Designing a nanobody against an Aureispira NTF2 family protein

A site that mixes oily side chains with lysines and carboxylates poses a chemical problem: a binder must exclude water from nonpolar surface while leaving charged groups solvated or paired. Here the site belongs to a nuclear transport factor 2 family protein from an unclassified Aureispira, and the binder is a nanobody. All structures and binding changes are computed, with none measured at the bench.

Target sequence: MNTKEFALKWIKSWNSHDLEDILNHYSEDIEITTPMIKLAGGINTGTLKGKTAVAAYWKKALEKIPDLHFELLEITESVHSIALYYKSVMNKKSIEVMFFNKEGKVNKVIAHYTS

Starting nanobody: QVQLVESGGGLVQAGGSLRLSCAASGRTSSLAIMGWFRQAQGKEREFVATILWGVGETYYTNSVKGRFTISRDDATNTVYLQMNSLKPEDTAIYYCAADDDVFFLAYERERVYDYWGQGTQVTVSS

Modelled complex:
């Protein structure tokens, strides 16, 4: 897998606001852990499970932030994962650690945000 | 459905203090974020302060840092805005806002908040 090519496509998908294109990066059994859920104080552990739940969450995000634009700053890679460092909304920076399955789809994400 | 009711607005002299309250009712168990916006006459509504319900982290617009404090009461789903050292430029209608989600920490964006109160007038005389 070309990790730089993946990261550039991922950024392009989000910046196009095309939910279907964004979701194509992910497996059906995707699990995303984000401080957004933990900060909300819900009963879950800060993890969204399954493509249906993730799609619903991101659909709302895209509708509410029509000027969403990410800027890639850096990538790093490990055996079965990458970390994307990018400029997100509100001048916040994020590090997303993404894990890949055998088909090259993202099946686990841990998102980090600057305060 | 969540309903927000503000209270505590009024007239105060410059340098004075006021405490705004926002009580949330209805389906409140999923609330993730609550905060305050304000709109001065002839201006667009602007972000003032917000609190993330989970860990209680707070954020403020620069012009109110050190003067305003946002806090919460988990038991009553109520958010407070303690406003000290008030200035005439703080004169505005103050709106409580809330949402079930926090999207990319975009807390300054009006559009991310689905629930809004009716507003309460704060007037600071010089």
């Amino acid at each position: 897998m070309n990790t730089k090519e993946f990261a550039l496509k991922w950024i392009k998908s989000w910046n196009s606001h095309d939910l279907e294109d964004i979701l194509n990066h992910y497996s059906e059994d995707i699990e995303i852990t984000t401080p957004m859920i933990k900060l909300a104080g819900g009963i879950n552990t800060g993890t969204l499970k399954g493509k249906t739940a993730v799609a619903a969450y991101w659909k709302k995000a895209l509708e509410k932030i029509p000027d969403l634009h990410f800027e890639l700053l850096e990538i790093t890679e490990s055996v079965h994962s990458i970390a994307l460092y990018y400029k997100s909304v509100m001048n916040k920076k994020s590090i997303e650690v993404m894990f890949f399955n055998k088909e090259g789809k993202v099946n686990k994400v841990i998102a980090h945000y600057t305060s | 459905q969540v309903q927000l009711v503000e209270s505590g607005g009024g007239l105060v002299q410059a340098g004075g203090s006021l405490r705004l309250s926002c009580a949330a009712s209805g389906r409140t168990s999923s609330l993730a974020i609550m905060g305050w916006f304000r709109q001065a006459q002839g201006k667009e509504r602007e972000f003032v302060a917000t609190i993330l319900w989970g860990v209680g982290e707070t954020y403020y617009t620069n012009s109110v840092k050190g003067r305003f404090t946002i806090s919460r009461d988990d038991a009553t789903n109520t958010v407070y805005l303690q406003m000290n050292s008030l200035k005439p430029e703080d004169t505005a209608i103050y709106y409580c806002a809330a949402d079930d989600d926090v999207f990319f920490l975009a807390y300054e964006r009006e559009r991310v908040y689905d629930y809004w109160g009716q507003g309460t007038q704060v007037t600071v005389s010089s």

Numbering is sequential along each chain and follows no antibody scheme. Residues belong to the binder unless assigned to the target. Each variant is made from the parent, the best design up to that point.

1. Our model suggests that Gly54Lys/Asp101Gln has little effect on recognition of the target. In CDR2, position 54 trades a backbone hydrogen bond with target Leu39 for contact with target Gly41. In CDR3, the neutral Gln101 gives up a salt bridge to target Lys60 and rests against target Tyr57. Either the old contacts matter little or the new ones compensate. The parent is retained.

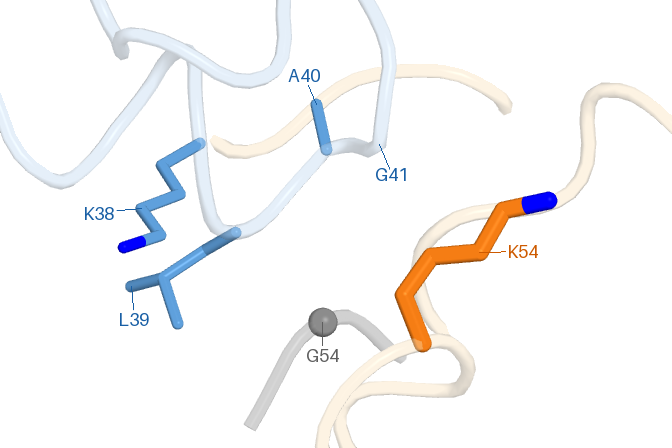
Gly54Lys beside target Lys38, Leu39, Ala40 and Gly41, with the old residue in gray, the new in orange and the target in blue. The close-ups each come from a single predicted structure, whose polar contacts are dashed; some don't hold up in repeat predictions, and the text doesn't count them.

2. Glu108Leu/Asp114Ala is predicted to reduce affinity relative to the parent. Leu108 lies against target Met90 as the glutamate does, but Ala114 cannot keep the aspartate's salt bridge to target Lys64. That missing charge pair is a plausible cause, although Phe104 and Val112 also lose some packing. Neither mutation is kept.

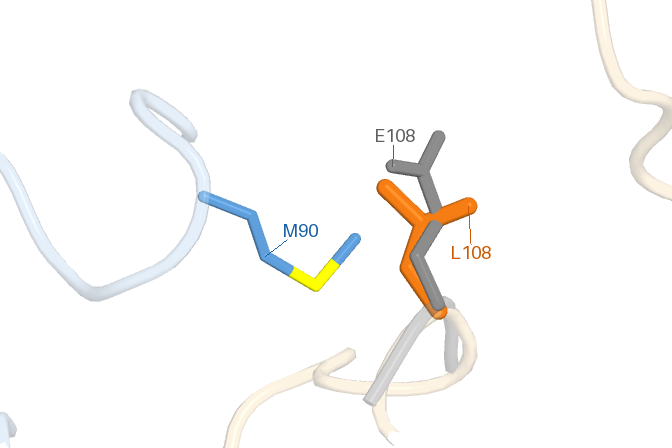
Glu108Leu with target Met90.

3. For Ala106Val/Val112Ile, the predicted outcome is a gain of affinity. The larger Val106 keeps contact with target Ile65 and also reaches target Val89. Ile112 preserves the backbone hydrogen bond to target Lys64 but no longer packs against it. Better coverage of nonpolar surface may explain the gain, though Phe104 and Tyr107 shed some contact and neither mutation is tested alone. This variant becomes the parent.

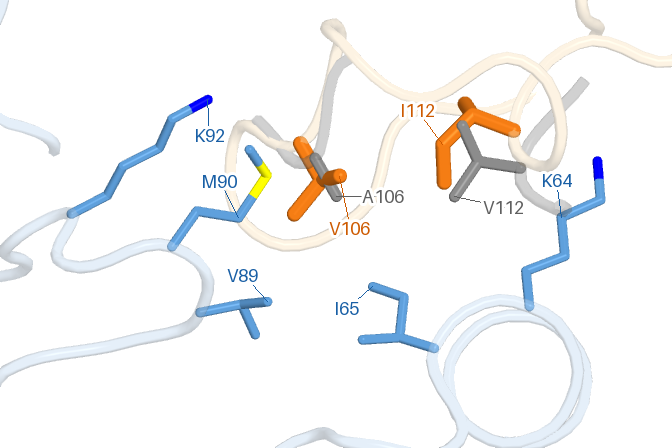
Ala106Val/Val112Ile with target Lys64, Ile65, Val89, Met90 and Lys92.

4. The affinity of Leu31Val/Phe104Arg is estimated to be far lower than the parent's. Phe104 sits in a hydrophobic pocket formed by target Trp14, Leu68 and Phe70. Arg104 lies instead against target Pro35 and Met36, and the binder shifts, probably because burying a charge in that pocket is costly. In CDR1, position 31 also loses its backbone hydrogen bond to target Lys38. The variant is discarded.

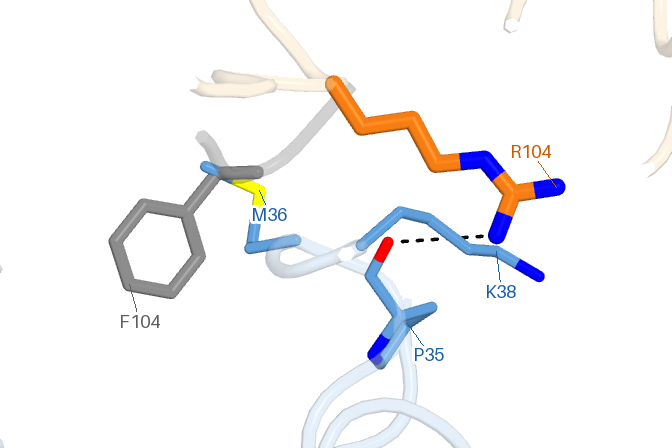
Phe104Arg with target Pro35, Met36 and Lys38, the old binder superimposed on the new pose.

5. If the binder acquires Phe103Met/Tyr107Thr, the complex is expected to be much less stable. Phe103 lies along a target helix, against Tyr57, Lys60, Ala61 and Lys64, and methionine fails to reach the last of these. Thr107 loses the tyrosine's glancing contact with target Lys92. Flat, rigid rings may suit these surfaces better, but the contact changes are modest for so large a loss. The parent stands.

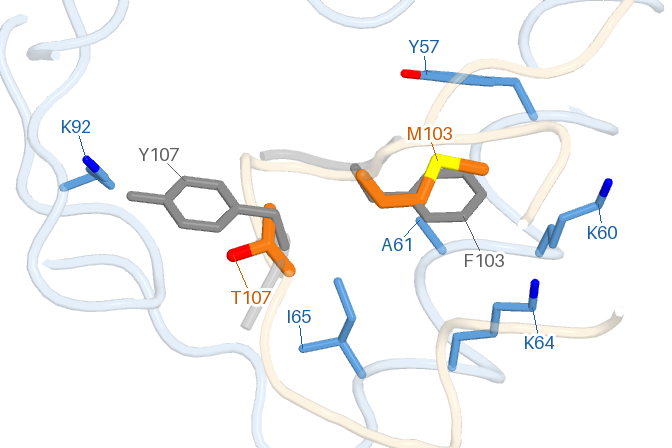
Phe103Met/Tyr107Thr with target Tyr57, Lys60, Ala61, Lys64 and Lys92.

6. Between the parent and Ser29Tyr/Gly54Pro, neither is predicted to be the clearly better binder. Ser29 and Gly54 only graze target Lys38 in this parent. Tyr29 remains peripheral despite its size, and Pro54 meets target Asn44 with no evident net benefit. This edge of the interface appears tolerant of both, but the mutations are not carried forward.

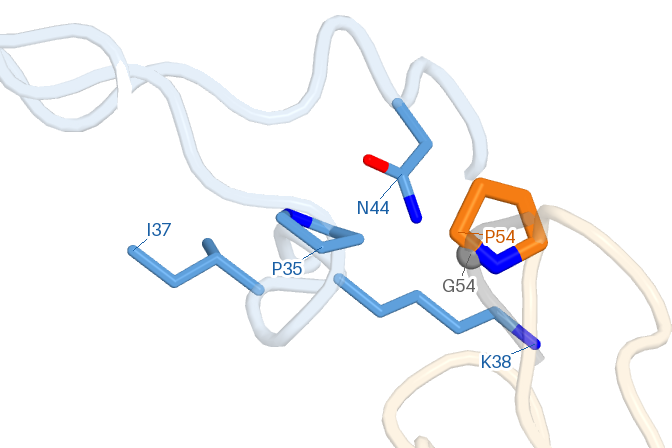
Gly54Pro with target Pro35, Ile37, Lys38 and Asn44.

7. Our model suggests that Trp53Leu/Leu105Gly enhances recognition of the target. Leu53 largely withdraws from target Lys38. Gly105 gives up the leucine's packing against target Met36, Lys92 and Tyr113, yet keeps the backbone hydrogen bond to that lysine. Elsewhere, Tyr59 reaches target Ser115. Lost packing does not explain a gain; perhaps less bulk, or glycine's flexibility, lets the loops settle more comfortably. Both mutations enter the parent.

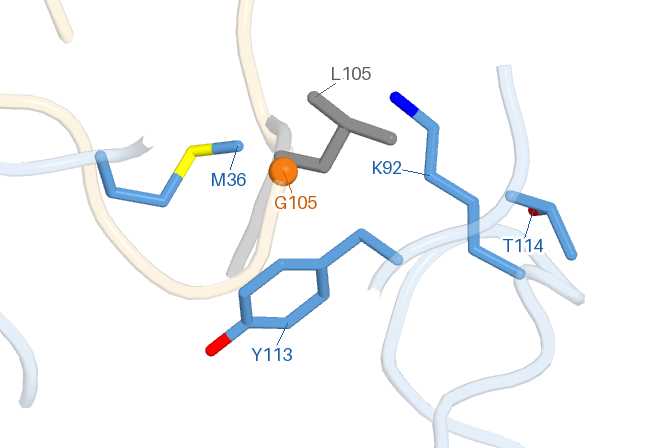
Leu105Gly with target Met36, Lys92, Tyr113 and Thr114.

8. Arg109Ile/Arg111Ile is predicted to reduce affinity sharply. Arg109 forms a salt bridge with target Asp67, while Arg111 donates a hydrogen bond to the backbone of target Glu63 and leans on target Pro66. Isoleucine can make neither polar interaction. Position 109 still touches target Met90, which suggests that nonpolar contact alone is insufficient in this part of CDR3. Both arginines stay.

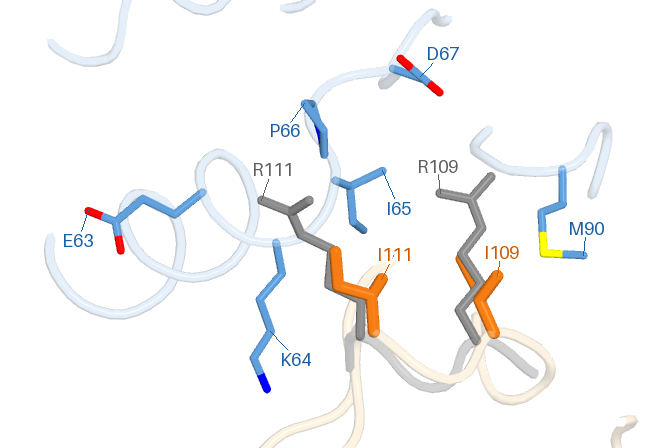
Arg109Ile/Arg111Ile with target Glu63, Lys64, Pro66, Asp67 and Met90.

9. For Ser30Asn/Arg111Ile, the predicted outcome is a large loss of affinity. Position 30 is marginal before and after. Ile111 rests on target Lys64 in place of the arginine's contacts with target Glu63 and Pro66, and Gly105 and Glu108 lose their polar links to target Lys92. Since Arg109 is intact here, the shared Arg111Ile mutation is the likeliest cause. The parent is unchanged.

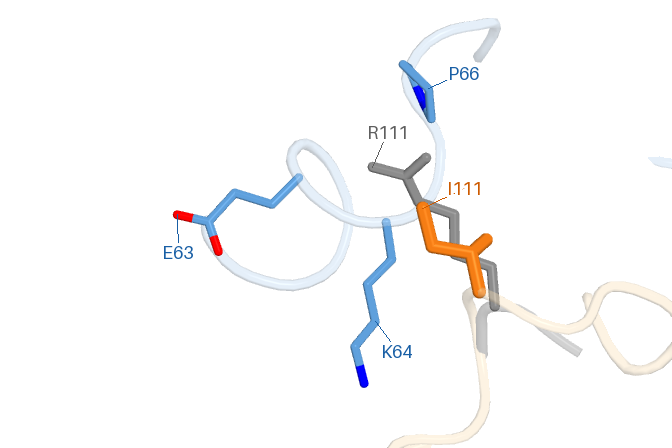
Arg111Ile with target Glu63, Lys64 and Pro66.

10. The affinity of Ser29Gly/Leu52Asn is estimated to be lower than the parent's. Position 29 remains at the fringe. Asn52 turns a faint contact into a hydrogen bond with the backbone of target Pro35, while Tyr59 leaves target Ser115. The new bond may not repay the cost of dehydrating an amide, or glycine may loosen CDR1. Both mutations are dropped.

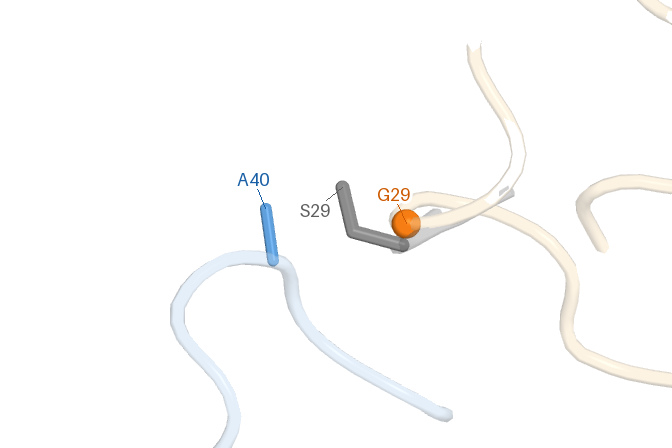
Ser29Gly with target Ala40.

11. With Leu53Tyr/Tyr59Gln, the complex is expected to be about as stable as before. Tyr53, like leucine, merely brushes target Lys38, and Gln59 retains little of the contact with target Ser115. Changes elsewhere may compensate, including a backbone hydrogen bond between Val102 and target Met36. The packing of Tyr59 thus seems dispensable, but the parent is kept.

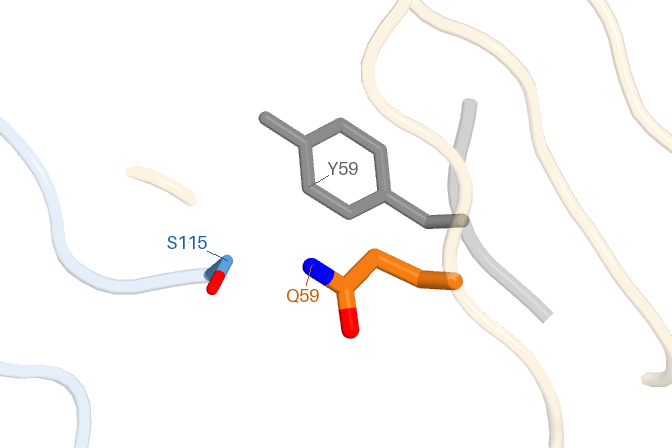
Tyr59Gln with target Ser115.

12. Between the parent and Leu53Asp/Phe104Met, the parent is predicted to bind far better. Met104 still occupies the pocket of target Trp14, Leu68 and Phe70, exchanging target Tyr113 for target Ile65. Asp53 gains a backbone hydrogen bond to target Lys38, while Val55, Tyr59 and Asp101 lose packing. A flexible thioether may substitute poorly for a ring among aromatic neighbours, although Asp53 could share the blame. The variant is set aside.

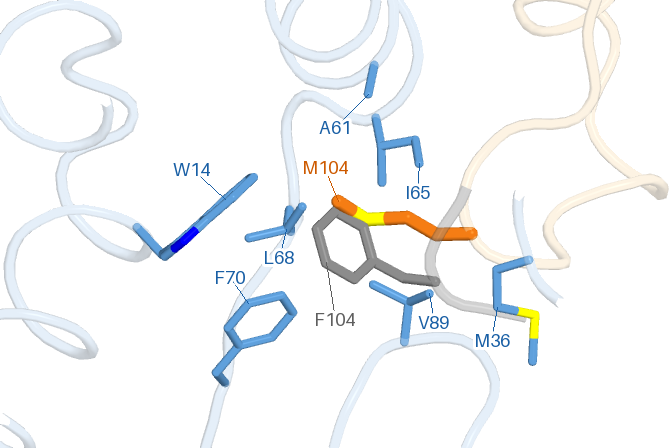
Phe104Met with target Trp14, Ile65, Leu68, Phe70 and neighbouring residues.

13. Our model suggests that Phe104Gln/Tyr107Val severely hinders recognition of the target. Of the phenylalanine's partners, Gln104 keeps only target Tyr113, and Val107 makes no lasting contact. The binder shifts, and Gly105 loses its hydrogen bond to target Lys92. Read alongside Phe104Arg, this suggests that the pocket disfavors polar side chains even when they are uncharged. Neither mutation is adopted.

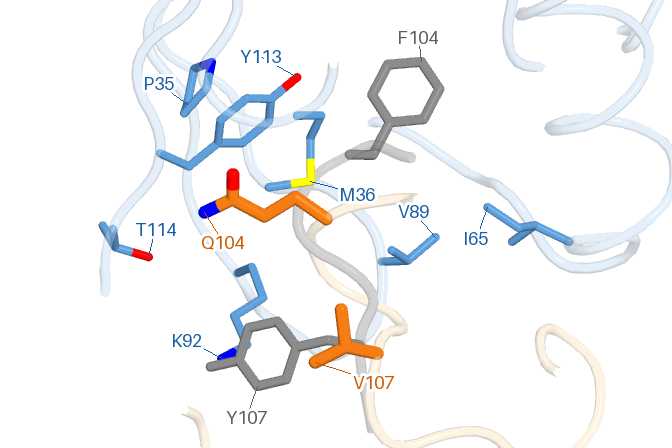
Phe104Gln/Tyr107Val with target Pro35, Met36, Lys92, Tyr113 and nearby residues.

14. Leu31Ala/Arg111Lys is predicted to reduce affinity relative to the parent. Position 31 skims target Lys38 either way. Lys111 conserves the charge but loses the hydrogen bond to the backbone of target Glu63 and most contact with target Pro66. The reach and flat guanidinium group of arginine therefore seem to matter beyond charge alone. The parent remains.

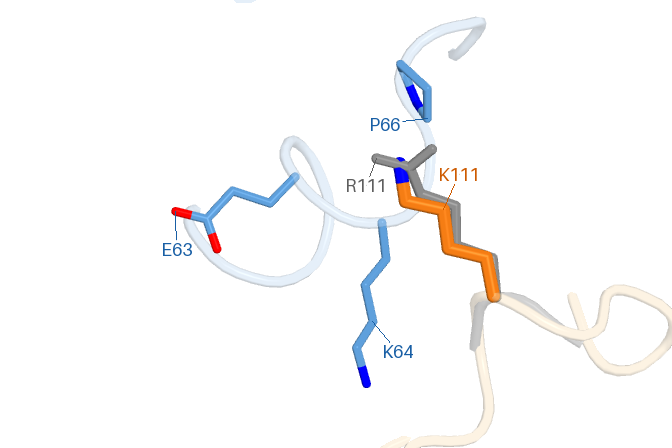
Arg111Lys with target Glu63, Lys64 and Pro66.

15. For Val102Pro/Phe104Val, the predicted outcome is a large loss of affinity. The variant cannot be placed reliably on the target, so we can reason only from the parent. There, Val102 touches target Met36 and its backbone hydrogen-bonds to target Tyr57. Proline would constrain that backbone and remove its amide hydrogen, while Val104 is probably too short to fill the pocket. The variant is rejected.

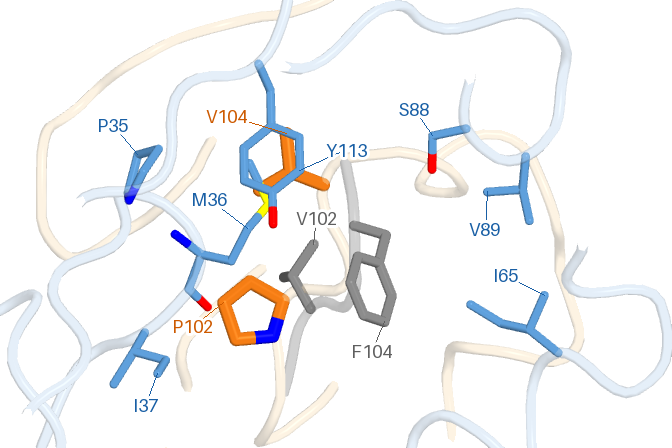
Val102Pro/Phe104Val superimposed on the parent's pose, with target residues including Met36, Ile65, Val89 and Tyr113.

16. The affinity of Gly54Arg/Tyr107Trp is estimated to be far below the parent's. Arg54 reaches target Gly41, while Trp107, like tyrosine, scarcely meets target Lys92. CDR2 rearranges its contacts, with Val55 moving from target Pro35 to target Leu39, and Asp101 loses packing against target Tyr57. Since lysine and proline at 54 are tolerated in earlier variants, added bulk there is no simple explanation, and the cause remains unclear. The parent is retained.

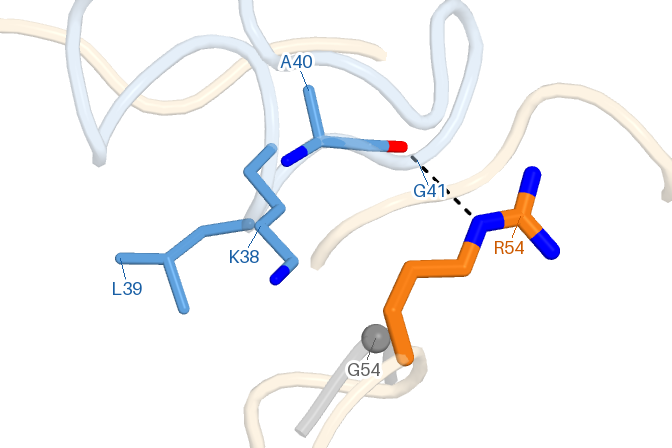
Gly54Arg with target Lys38, Leu39, Ala40 and Gly41, the old binder superimposed on the new pose.

17. If the binder acquires Gly105Ala/Arg109Asp, the complex is expected to be much less stable. Ala105 keeps the backbone hydrogen bond and adds contact with target Met36 and Tyr113. Asp109, however, loses the salt bridge to target Asp67, and Arg111 loses its bond to target Glu63. Repulsion between carboxylates is a likely cause, though losing glycine may contribute. Neither mutation is kept.

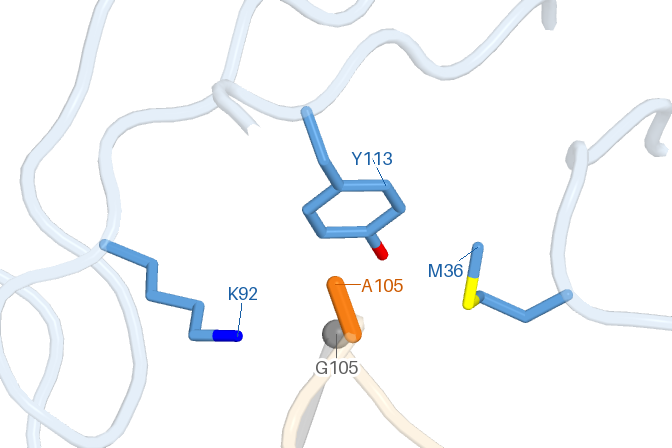
Gly105Ala with target Met36, Lys92 and Tyr113.

18. Between the parent and Ile33Val/Glu57Ser, the variant is predicted to be the better binder. Neither position 33 in CDR1 nor position 57 in CDR2 touches the target consistently, before or after. Elsewhere, Val102 gains a backbone hydrogen bond with target Met36, and Ile112 meets target Ile65. The effect is presumably indirect and cannot be assigned to either mutation. Both are kept.

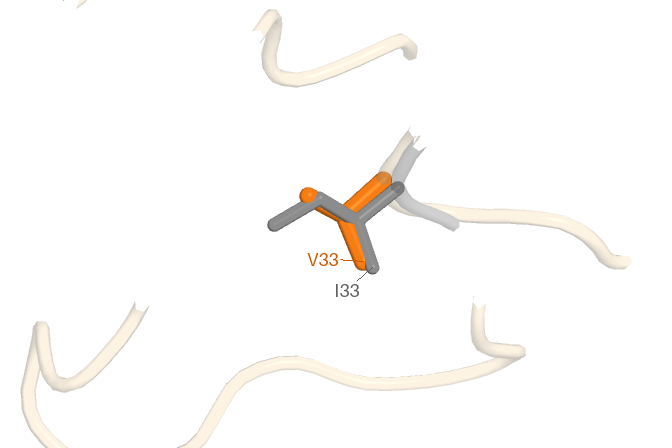
Ile33Val, with no target residue near enough to be drawn.

The best design overall is Ile33Val/Trp53Leu/Glu57Ser/Leu105Gly/Ala106Val/Val112Ile. Its interface is modelled with confidence, and it is predicted to bind far better than the starting nanobody.

Final sequence: QVQLVESGGGLVQAGGSLRLSCAASGRTSSLAVMGWFRQAQGKEREFVATILLGVGSTYYTNSVKGRFTISRDDATNTVYLQMNSLKPEDTAIYYCAADDDVFFGVYERERIYDYWGQGTQVTVSS

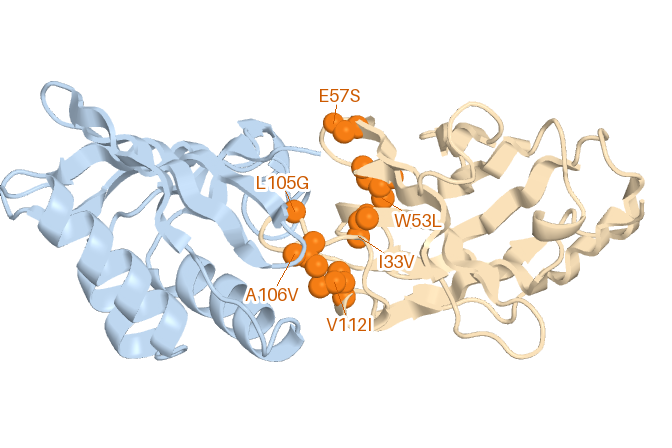
The final complex, with the target in pale blue, the binder in pale orange and side chains that differ from the start as orange spheres.

The predictions favor a binder whose CDR3 carries the interface, with an aromatic centre and charged surroundings. Phe104 fills the pocket lined by target Trp14, Leu68 and Phe70, while Phe103 covers the target helix from Tyr57 to Lys64. Val102, Gly105 and Ile112 supply backbone hydrogen bonds, and a compact hydrophobic Val106 meets target Ile65. Around them, the favored residues are arginine at 109 for target Asp67, arginine at 111 for the backbone of target Glu63, and acids at 108 and 114 for target Lys92 and Lys64. Asp99 also pairs with target Lys64, though it is never varied.

Because the mutations come in pairs, these preferences are inferences, best supported at 104 and 111. The predictions argue against polar or aliphatic replacements for Phe104, against replacing either arginine, even with lysine at 111, and more tentatively against altering Phe103 or Tyr107. CDR1 and CDR2 allow more variation, but an added contact there does not by itself promise higher predicted affinity.